Side chains at the interface of a minibinder and ribosomal protein bL21

The surface that the binder covers is a patch of β-strands and adjoining loops, where hydrophobic side chains lie among polar and charged ones. It belongs to our target, the large ribosomal subunit protein bL21 from Clostridia.

The target sequence: MYAIIMTGGKQYRVSEGDVLRVEKLPVAAGEKVVLDKVLAVGEGADLQVGTPYVNGARVTATVEAQGKGKKIIVFKYKPKKNYRRKQGHRQPYTRLRIEKIEVQ

The starting minibinder, 94 residues long: GKYRVKKVKANGKRFRLYFRKDGPYKITILIKDEDDPKKEILQRVTFNGENKDSLYDEFEIIIPFVFREILGDDDVDIDLEALKKFLKKVLNSQ

Predicted structure:
Amino acid sequence: MYAIIMTGGKQYRVSEGDVLRVEKLPVAAGEKVVLDKVLAVGEGADLQVGTPYVNGARVTATVEAQGKGKKIIVFKYKPKKNYRRKQGHRQPYTRLRIEKIEVQ
Amino acid sequence: GKYRVKKVKANGKRFRLYFRKDGPYKITILIKDEDDPKKEILQRVTFNGENKDSLYDEFEIIIPFVFREILGDDDVDIDLEALKKFLKKVLNSQ
Repeated sequence: MYAIIMTGGKQYRVSEGDVLRVEKLPVAAGEKVVLDKVLAVGEGADLQVGTPYVNGARVTATVEAQGKGKKIIVFKYKPKKNYRRKQGHRQPYTRLRIEKIEVQ
Repeated sequence: GKYRVKKVKANGKRFRLYFRKDGPYKITILIKDEDDPKKEILQRVTFNGENKDSLYDEFEIIIPFVFREILGDDDVDIDLEALKKFLKKVLNSQ
């Protein structure tokens, strides 16, 4: 069984035991989170899609870490001054371990 | 229910999608590989919406995920707009 979840404005396909990075969640490492925005639940070849969410579905995960992604360079062009500046940016993320997918 | 068939290519492979209207906002889609002699169902996707707009929105999100899994490739080249137009045709049929 797997689910397609929505968190932080992004969608992820998850199965029990998966480890994945999601948009940062305000939950300390070691704590559990319930992800109840479940877009779809699949079993074998069958996929049931919610509209927008599957009622009674939830995903329980453990926060393994809070982190930041690789540094990326963001150019900001300022036409008035006709200059460029270089910004380093690292996207915050939360690493989750998927414990359980439940459907009522 | 009556199936309506739409052929589509995804990443150069040929697929056949069978759309069945199960209610005003309920659609079942069977996906088969056009070239598979066994004609096995690769995926059965059921949408059960509250209105047409939410069904169209969920279709646009979910179908790419389905094809990523079928193809084993995160980079999916599929004419999603053509599939969406066909879905609208199916939903508007009597």

Strand 4 of the binder pairs through backbone hydrogen bonds with the target's stretch from Ala45 to Thr51. Helix 1 of the binder lies across the target's Ile4, Gln11, Arg13, Val49 and Pro52. Nothing here is measured: every structure and outcome is a computed prediction. Each mutant carries one swap and is compared with the parent sequence, meaning the best design so far.

Q: The binder's Glu40 sits in a loop, without lasting contact with the target. Is predicted binding lower or higher with lysine in place of Glu40?

A: Neither; it is essentially the same, and the parent sequence stays. Lysine finds no steady partner either, which probably explains why reversing the charge matters so little.

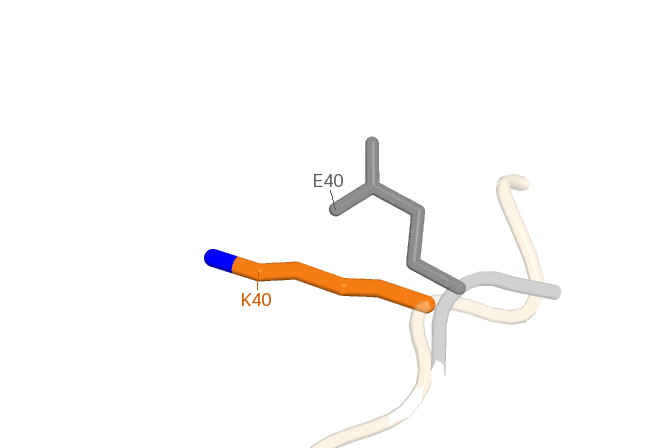
Lysine (orange) in place of the binder's Glu40 (gray), with no target residue, otherwise blue, near enough to draw. The close-ups each come from a single predicted structure, whose polar contacts are dashed; some don't hold up in repeat predictions, and the text doesn't count them.

Q: Asn48, on binder strand 4, has a backbone hydrogen bond to the target's Thr51. What does tyrosine in place of Asn48 do to predicted affinity?

A: Nothing meaningful, and the swap is dropped. Tyrosine keeps that bond, rests against target Gln48 and pairs its backbone with target Val49, while binder Gly49 also bonds to Thr51. Extra contacts need not make a better design.

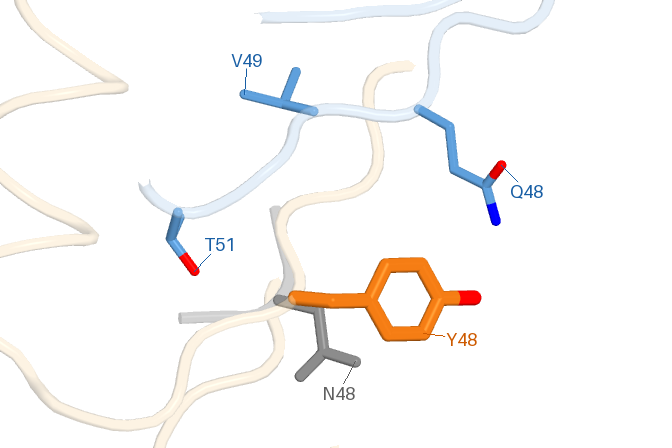
Tyrosine in place of Asn48, with target Gln48, Val49 and Thr51.

Q: Next door on the strand, Phe47 leans on the target's Val49. Does alanine in place of Phe47 improve predicted binding?

A: No, it makes it far worse. The binder can no longer be placed on the target with confidence. A methyl group probably cannot fill the hydrophobic space that the ring leaves.

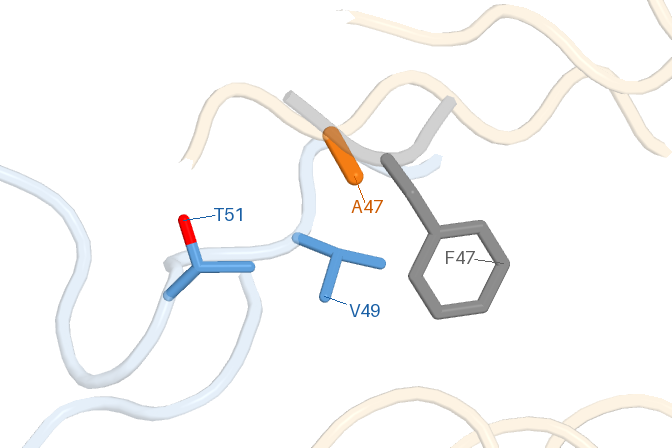
Alanine in place of Phe47, with target Val49 and Thr51.

Q: Phe65, on binder helix 1, covers the target's Ile4, Gln11 and Arg13. Claim: the mutant with asparagine in place of Phe65 and the parent sequence are predicted to bind about equally. True or false?

A: False; the mutant is predicted to bind far worse. No reliable complex emerges, and a small polar amide is likely a poor cover for Ile4 and the carbon stems of its neighbours.

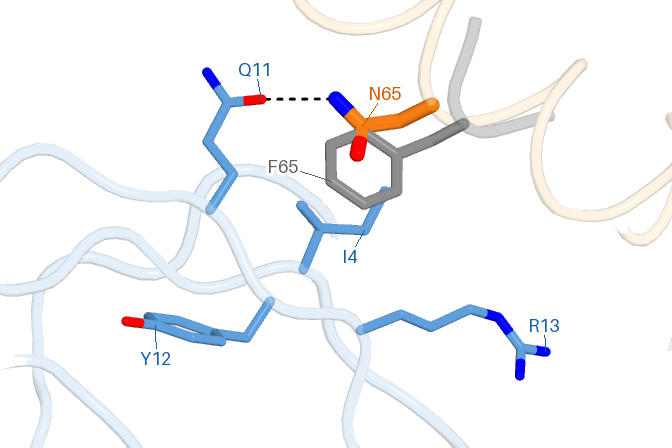
Asparagine in place of Phe65, with target Ile4, Gln11, Tyr12 and Arg13.

Q: A turn earlier on the helix, Ile61 touches the target's Gln11. Is modelled binding lower or higher with histidine in place of Ile61?

A: Much lower, and the binder's position becomes uncertain. A flat, polar ring may fit badly where an aliphatic side chain helps seat the helix.

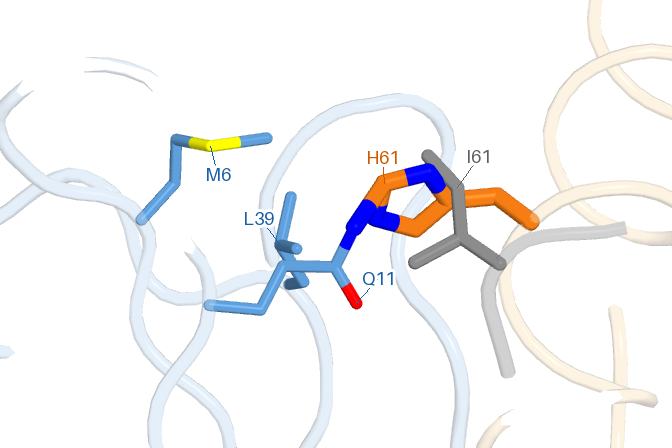
Histidine in place of Ile61, with target Met6, Gln11 and Leu39.

Q: Gly49, in a binder loop, just grazes the target's Thr51. What does isoleucine in place of Gly49 do to computed affinity?

A: It holds steady, so the parent sequence stands. Isoleucine does settle against Thr51, but a contact at the fringe of the interface seems to be worth little.

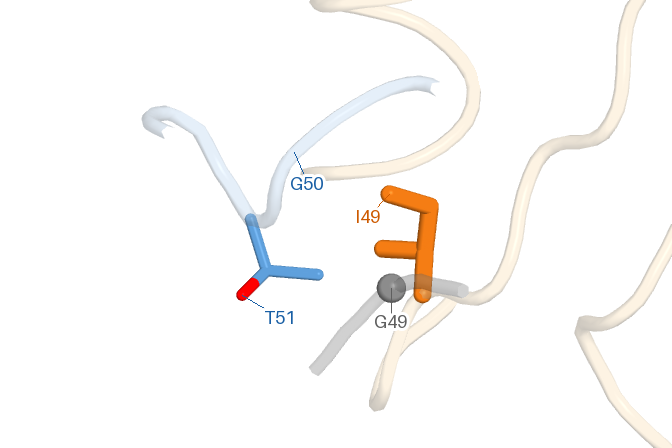
Isoleucine in place of Gly49, with target Gly50 and Thr51.

Q: Gly23, on binder strand 2, has no consistent contact with the target. Does serine in place of Gly23 improve predicted binding?

A: Yes, and this mutant becomes the parent sequence. Serine has no steady target partner either, so contacts do not explain the gain. Glycine is flexible and generally a poor strand former, so serine may steady the binder's own fold.

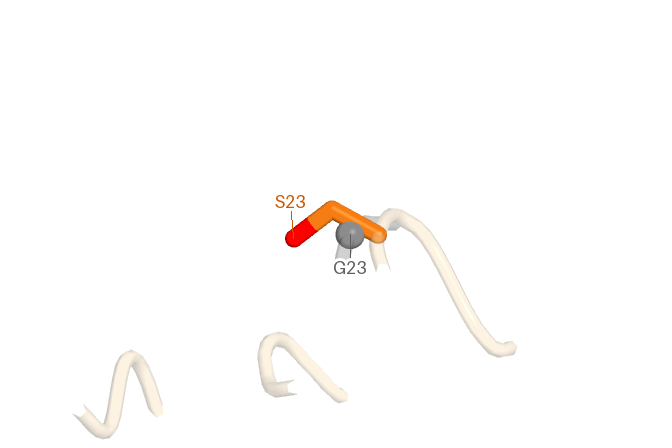
Serine in place of Gly23, with no target residue close enough to show.

Q: Arg44, on binder strand 4, pairs its backbone with the target's Ala45 and Leu47 and forms a salt bridge with target Asp46. Claim: threonine in place of Arg44 leaves predicted binding about equal. True or false?

A: False; predicted binding is far worse. The backbone bonds survive, but the salt bridge goes. Binder Val45 also leaves target Leu47, and binder Glu58 trades target Val49 for Thr51. Threonine suits strands, but is uncharged and probably too short to engage Asp46.

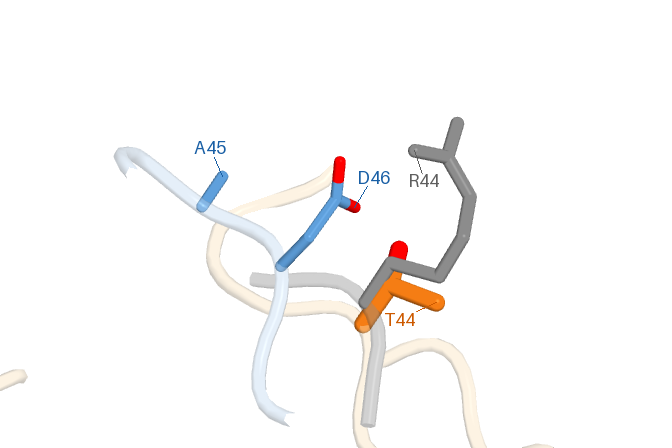
Threonine in place of Arg44, with target Ala45 and Asp46.

Q: Thr46, on the same strand, makes backbone bonds with the target's Leu47 and Val49 and lies against target Gln48. Is expected binding lower or higher with leucine in place of Thr46?

A: Lower. Leucine keeps the same contacts, so they offer no explanation. Perhaps threonine, which branches right beside the backbone, better favors the extended shape that strand pairing needs.

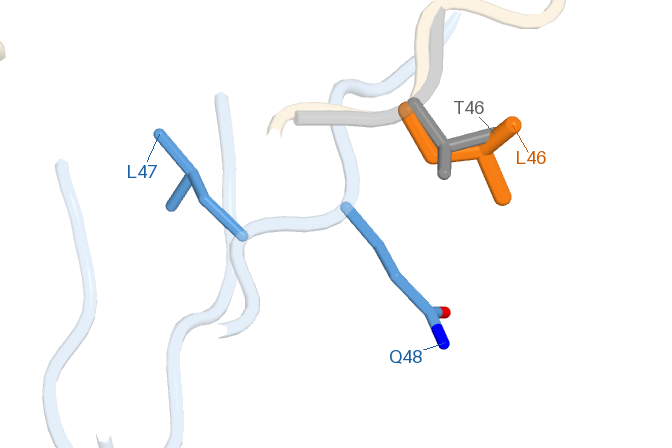
Leucine in place of Thr46, with target Leu47 and Gln48.

Q: In the current parent sequence, the helix residue Phe65 meets the target's Ile4, Gln11, Tyr12 and Arg13. What does leucine in place of Phe65 do to predicted affinity?

A: Nothing meaningful, and phenylalanine stays. Leucine reaches only Ile4 and Gln11. Binder Ile62 loses touch with target Ile4, while binder Gln43 stops resting on target Ala45 and gains a hydrogen bond to target Tyr2. Set beside the asparagine mutant, this suggests that position 65 needs hydrophobic bulk, though not necessarily a ring.

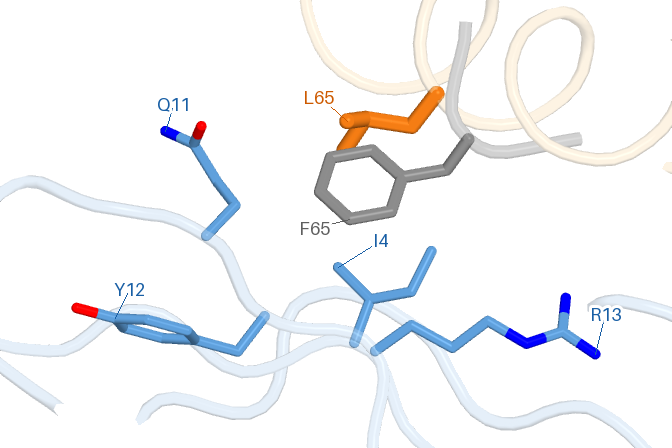
Leucine in place of Phe65, with target Ile4, Gln11, Tyr12 and Arg13.

Q: Return to the binder's Arg44 and its salt bridge with target Asp46. Does lysine in place of Arg44 improve modelled binding?

A: No, it makes it worse. Lysine keeps the strand pairing and lies against Asp46 without forming the bridge, and binder Glu58 again shifts from target Val49 to Thr51. Positive charge alone seems insufficient; the reach and forked tip of arginine probably matter.

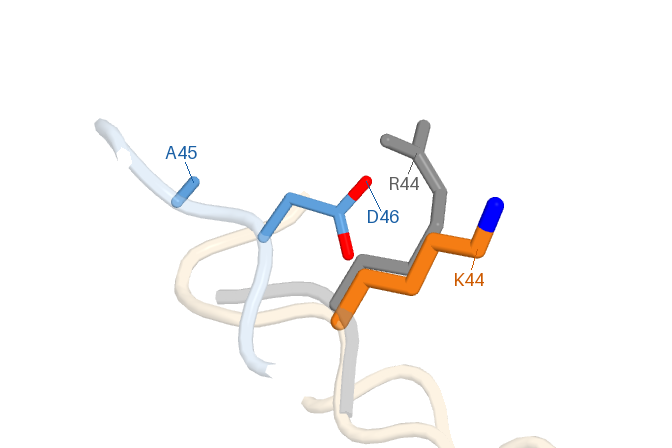
Lysine in place of Arg44, with target Ala45 and Asp46.

Q: Stay with this partner of target Asp46. Claim: the mutant with phenylalanine in place of Arg44 is predicted to bind about as well as the parent sequence. True or false?

A: False; its predicted binding is much worse, with no trustworthy arrangement of the two chains. A rigid, nonpolar ring presumably makes an awkward neighbour for a carboxylate.

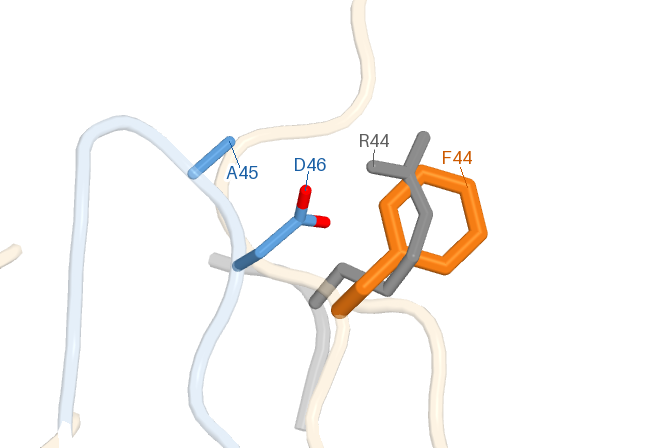
Phenylalanine in place of Arg44, with target Ala45 and Asp46.

Q: On the binder's helix, Ile61 now only brushes the target's Gln11 and Leu39. Is computed binding lower or higher with threonine in place of Ile61?

A: Lower, even though threonine sits against Gln11. It keeps isoleucine's branched shape but gives up hydrophobic surface, which may explain a real loss that is milder than the one with histidine.

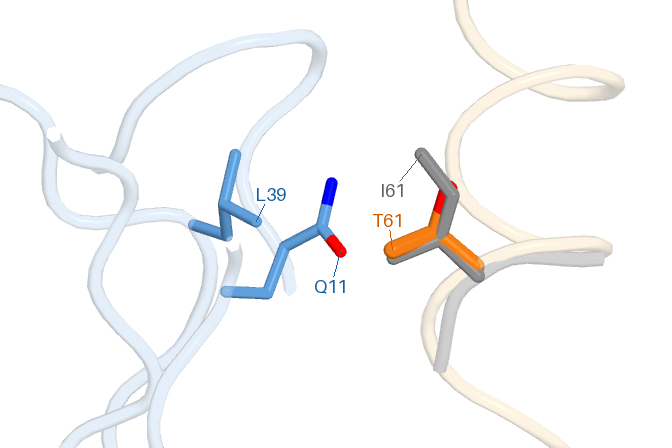
Threonine in place of Ile61, with target Gln11 and Leu39.

Q: Leu42, on binder strand 4, hardly reaches the target's Ala45. What does phenylalanine in place of Leu42 do to predicted affinity?

A: It lowers it. The ring makes the same glancing contact, and binder Glu58 picks up target Thr51. Neither accounts for the loss, which might arise from crowding within the binder.

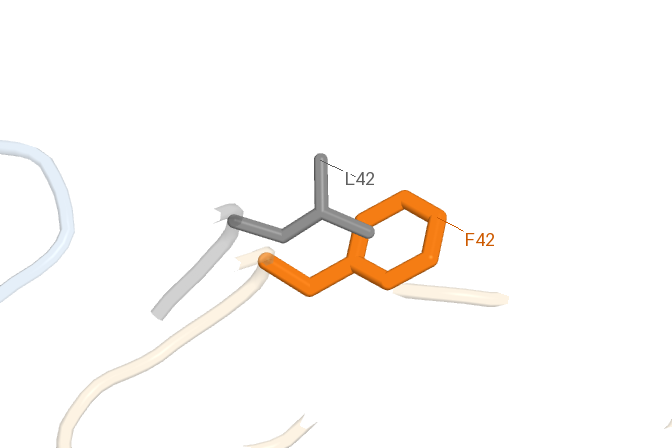
Phenylalanine in place of Leu42, with no target residue near enough to appear.

Q: Consider again the binder's Arg44, bridged to target Asp46. Does methionine in place of Arg44 improve expected binding?

A: No, it weakens it. Methionine preserves the backbone bonds and touches Asp46, with no charge to offer. Binder Gln43 no longer rests on target Ala45, and binder Glu58 exchanges target Val49 for Thr51. As with lysine, a long, flexible chain appears to soften the loss of the bridge.

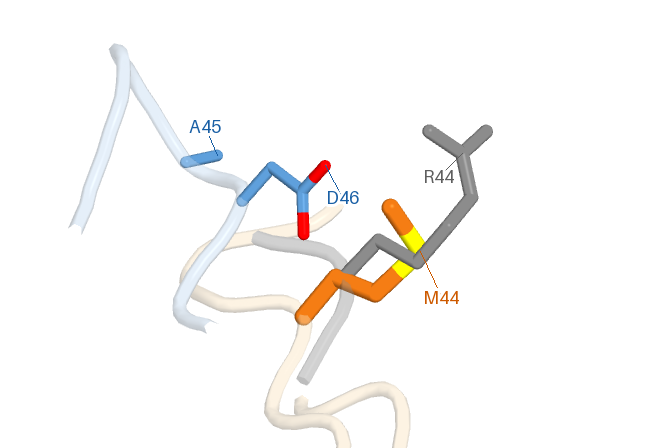
Methionine in place of Arg44, with target Ala45 and Asp46.

Q: The binder's Arg44 holds target Ala45 and Leu47 by its backbone and Asp46 by its side chain. Claim: with asparagine in place of Arg44, modelled binding is about the same. True or false?

A: False; it is far worse, and the binder finds no convincing position. Asparagine is short, neutral and generally ill-suited to strands, so it may compromise both the side-chain contact and the pairing.

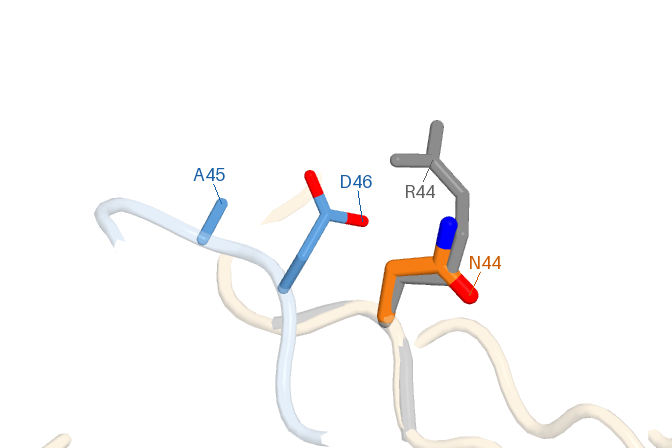
Asparagine in place of Arg44, overlaid on the parent sequence's pose, with target Ala45 and Asp46.

Q: Ile62, on binder helix 1, nestles against the target's Ile4 and Val49. Is predicted binding lower or higher with aspartate in place of Ile62?

A: Far lower, with no dependable complex to inspect. Burying a carboxylate against these hydrocarbon side chains would strip away its water without supplying a partner, which is the likely cost.

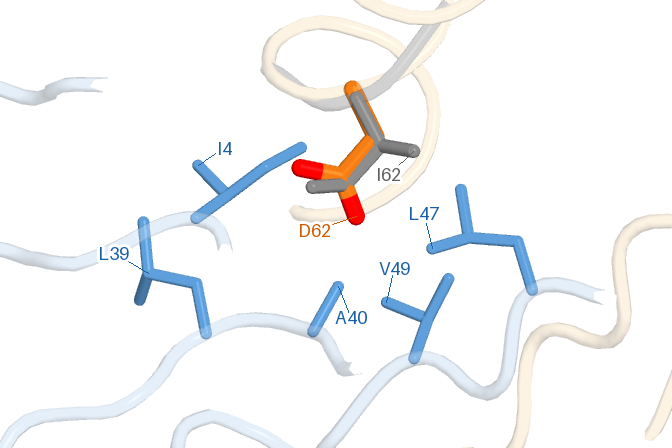
Aspartate in place of Ile62, overlaid on the parent sequence's pose, with target Ile4, Leu39, Ala40, Leu47 and Val49.

Q: Glu58, on the same helix, lies against the target's Val49 and Pro52. What does methionine in place of Glu58 do to computed affinity?

A: It raises it, and Met58 joins Ser23 in the parent sequence. Methionine keeps both contacts and also reaches target Leu39. All these partners are nonpolar, so a flexible hydrophobic chain probably suits them better than a charged one.

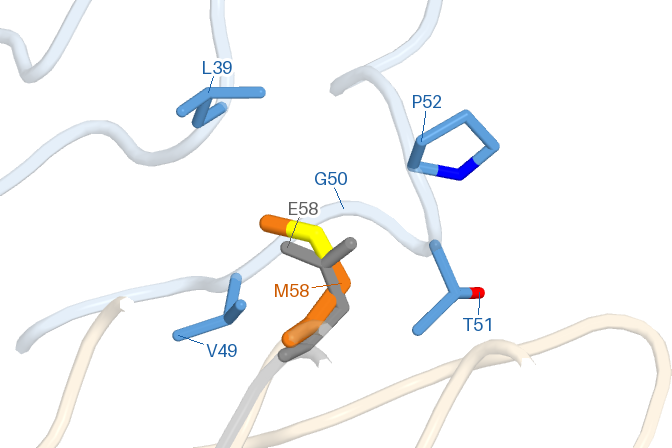
Methionine in place of Glu58, with target Leu39, Val49, Gly50, Thr51 and Pro52.

Q: Farther along the helix, Glu69 rests against the target's Arg13 and forms a salt bridge with it. Does aspartate in place of Glu69 improve predicted binding?

A: Yes, and the swap is kept. Aspartate makes the same contact and the same bridge, leaving the gain unexplained. Possibly the shorter side chain gives up less freedom of movement when it pairs with Arg13.

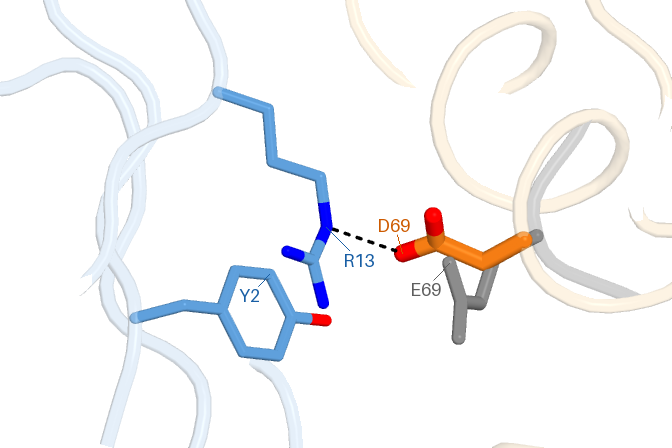
Aspartate in place of Glu69, with target Tyr2 and Arg13.

The best design overall carries serine in place of Gly23, methionine in place of Glu58 and aspartate in place of Glu69. It is predicted to bind far better than the starting design, and its interface is modelled with confidence.

Its sequence: GKYRVKKVKANGKRFRLYFRKDSPYKITILIKDEDDPKKEILQRVTFNGENKDSLYDMFEIIIPFVFRDILGDDDVDIDLEALKKFLKKVLNSQ

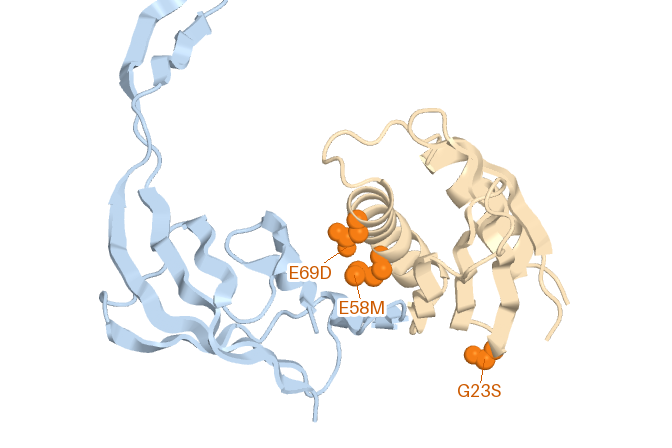
The whole final complex, with the target pale blue, the binder pale orange and the side chains that differ from the start as orange spheres.

So what does this target want from a binder? The predictions favor a strand, binder residues 43 to 48, that pairs with the target's backbone and also carries suitable side chains. Position 44 does best with arginine, the only residue tried there that is seen to bridge to target Asp46. Lysine and methionine fall short, and threonine, asparagine and phenylalanine fall much further. Position 46 prefers threonine to leucine, and position 47 strongly prefers phenylalanine to alanine against target Val49. Added contacts at binder positions 48 and 49 bring no clear benefit.

On the helix, the predictions favor a hydrophobic face with an acid at one end. That means methionine at 58 against the target's Leu39, Val49 and Pro52, isoleucine at 61 and 62, and phenylalanine or leucine at 65 over the target's Ile4 and Gln11. At 69, aspartate is preferred to glutamate opposite target Arg13. Positions with little or no contact count too, with serine favored over glycine at 23 and leucine over phenylalanine at 42. Above all, the predictions advise against giving up the binder's Arg44, cutting away the ring of its Phe47, or putting polar or charged side chains at 61, 62 and 65.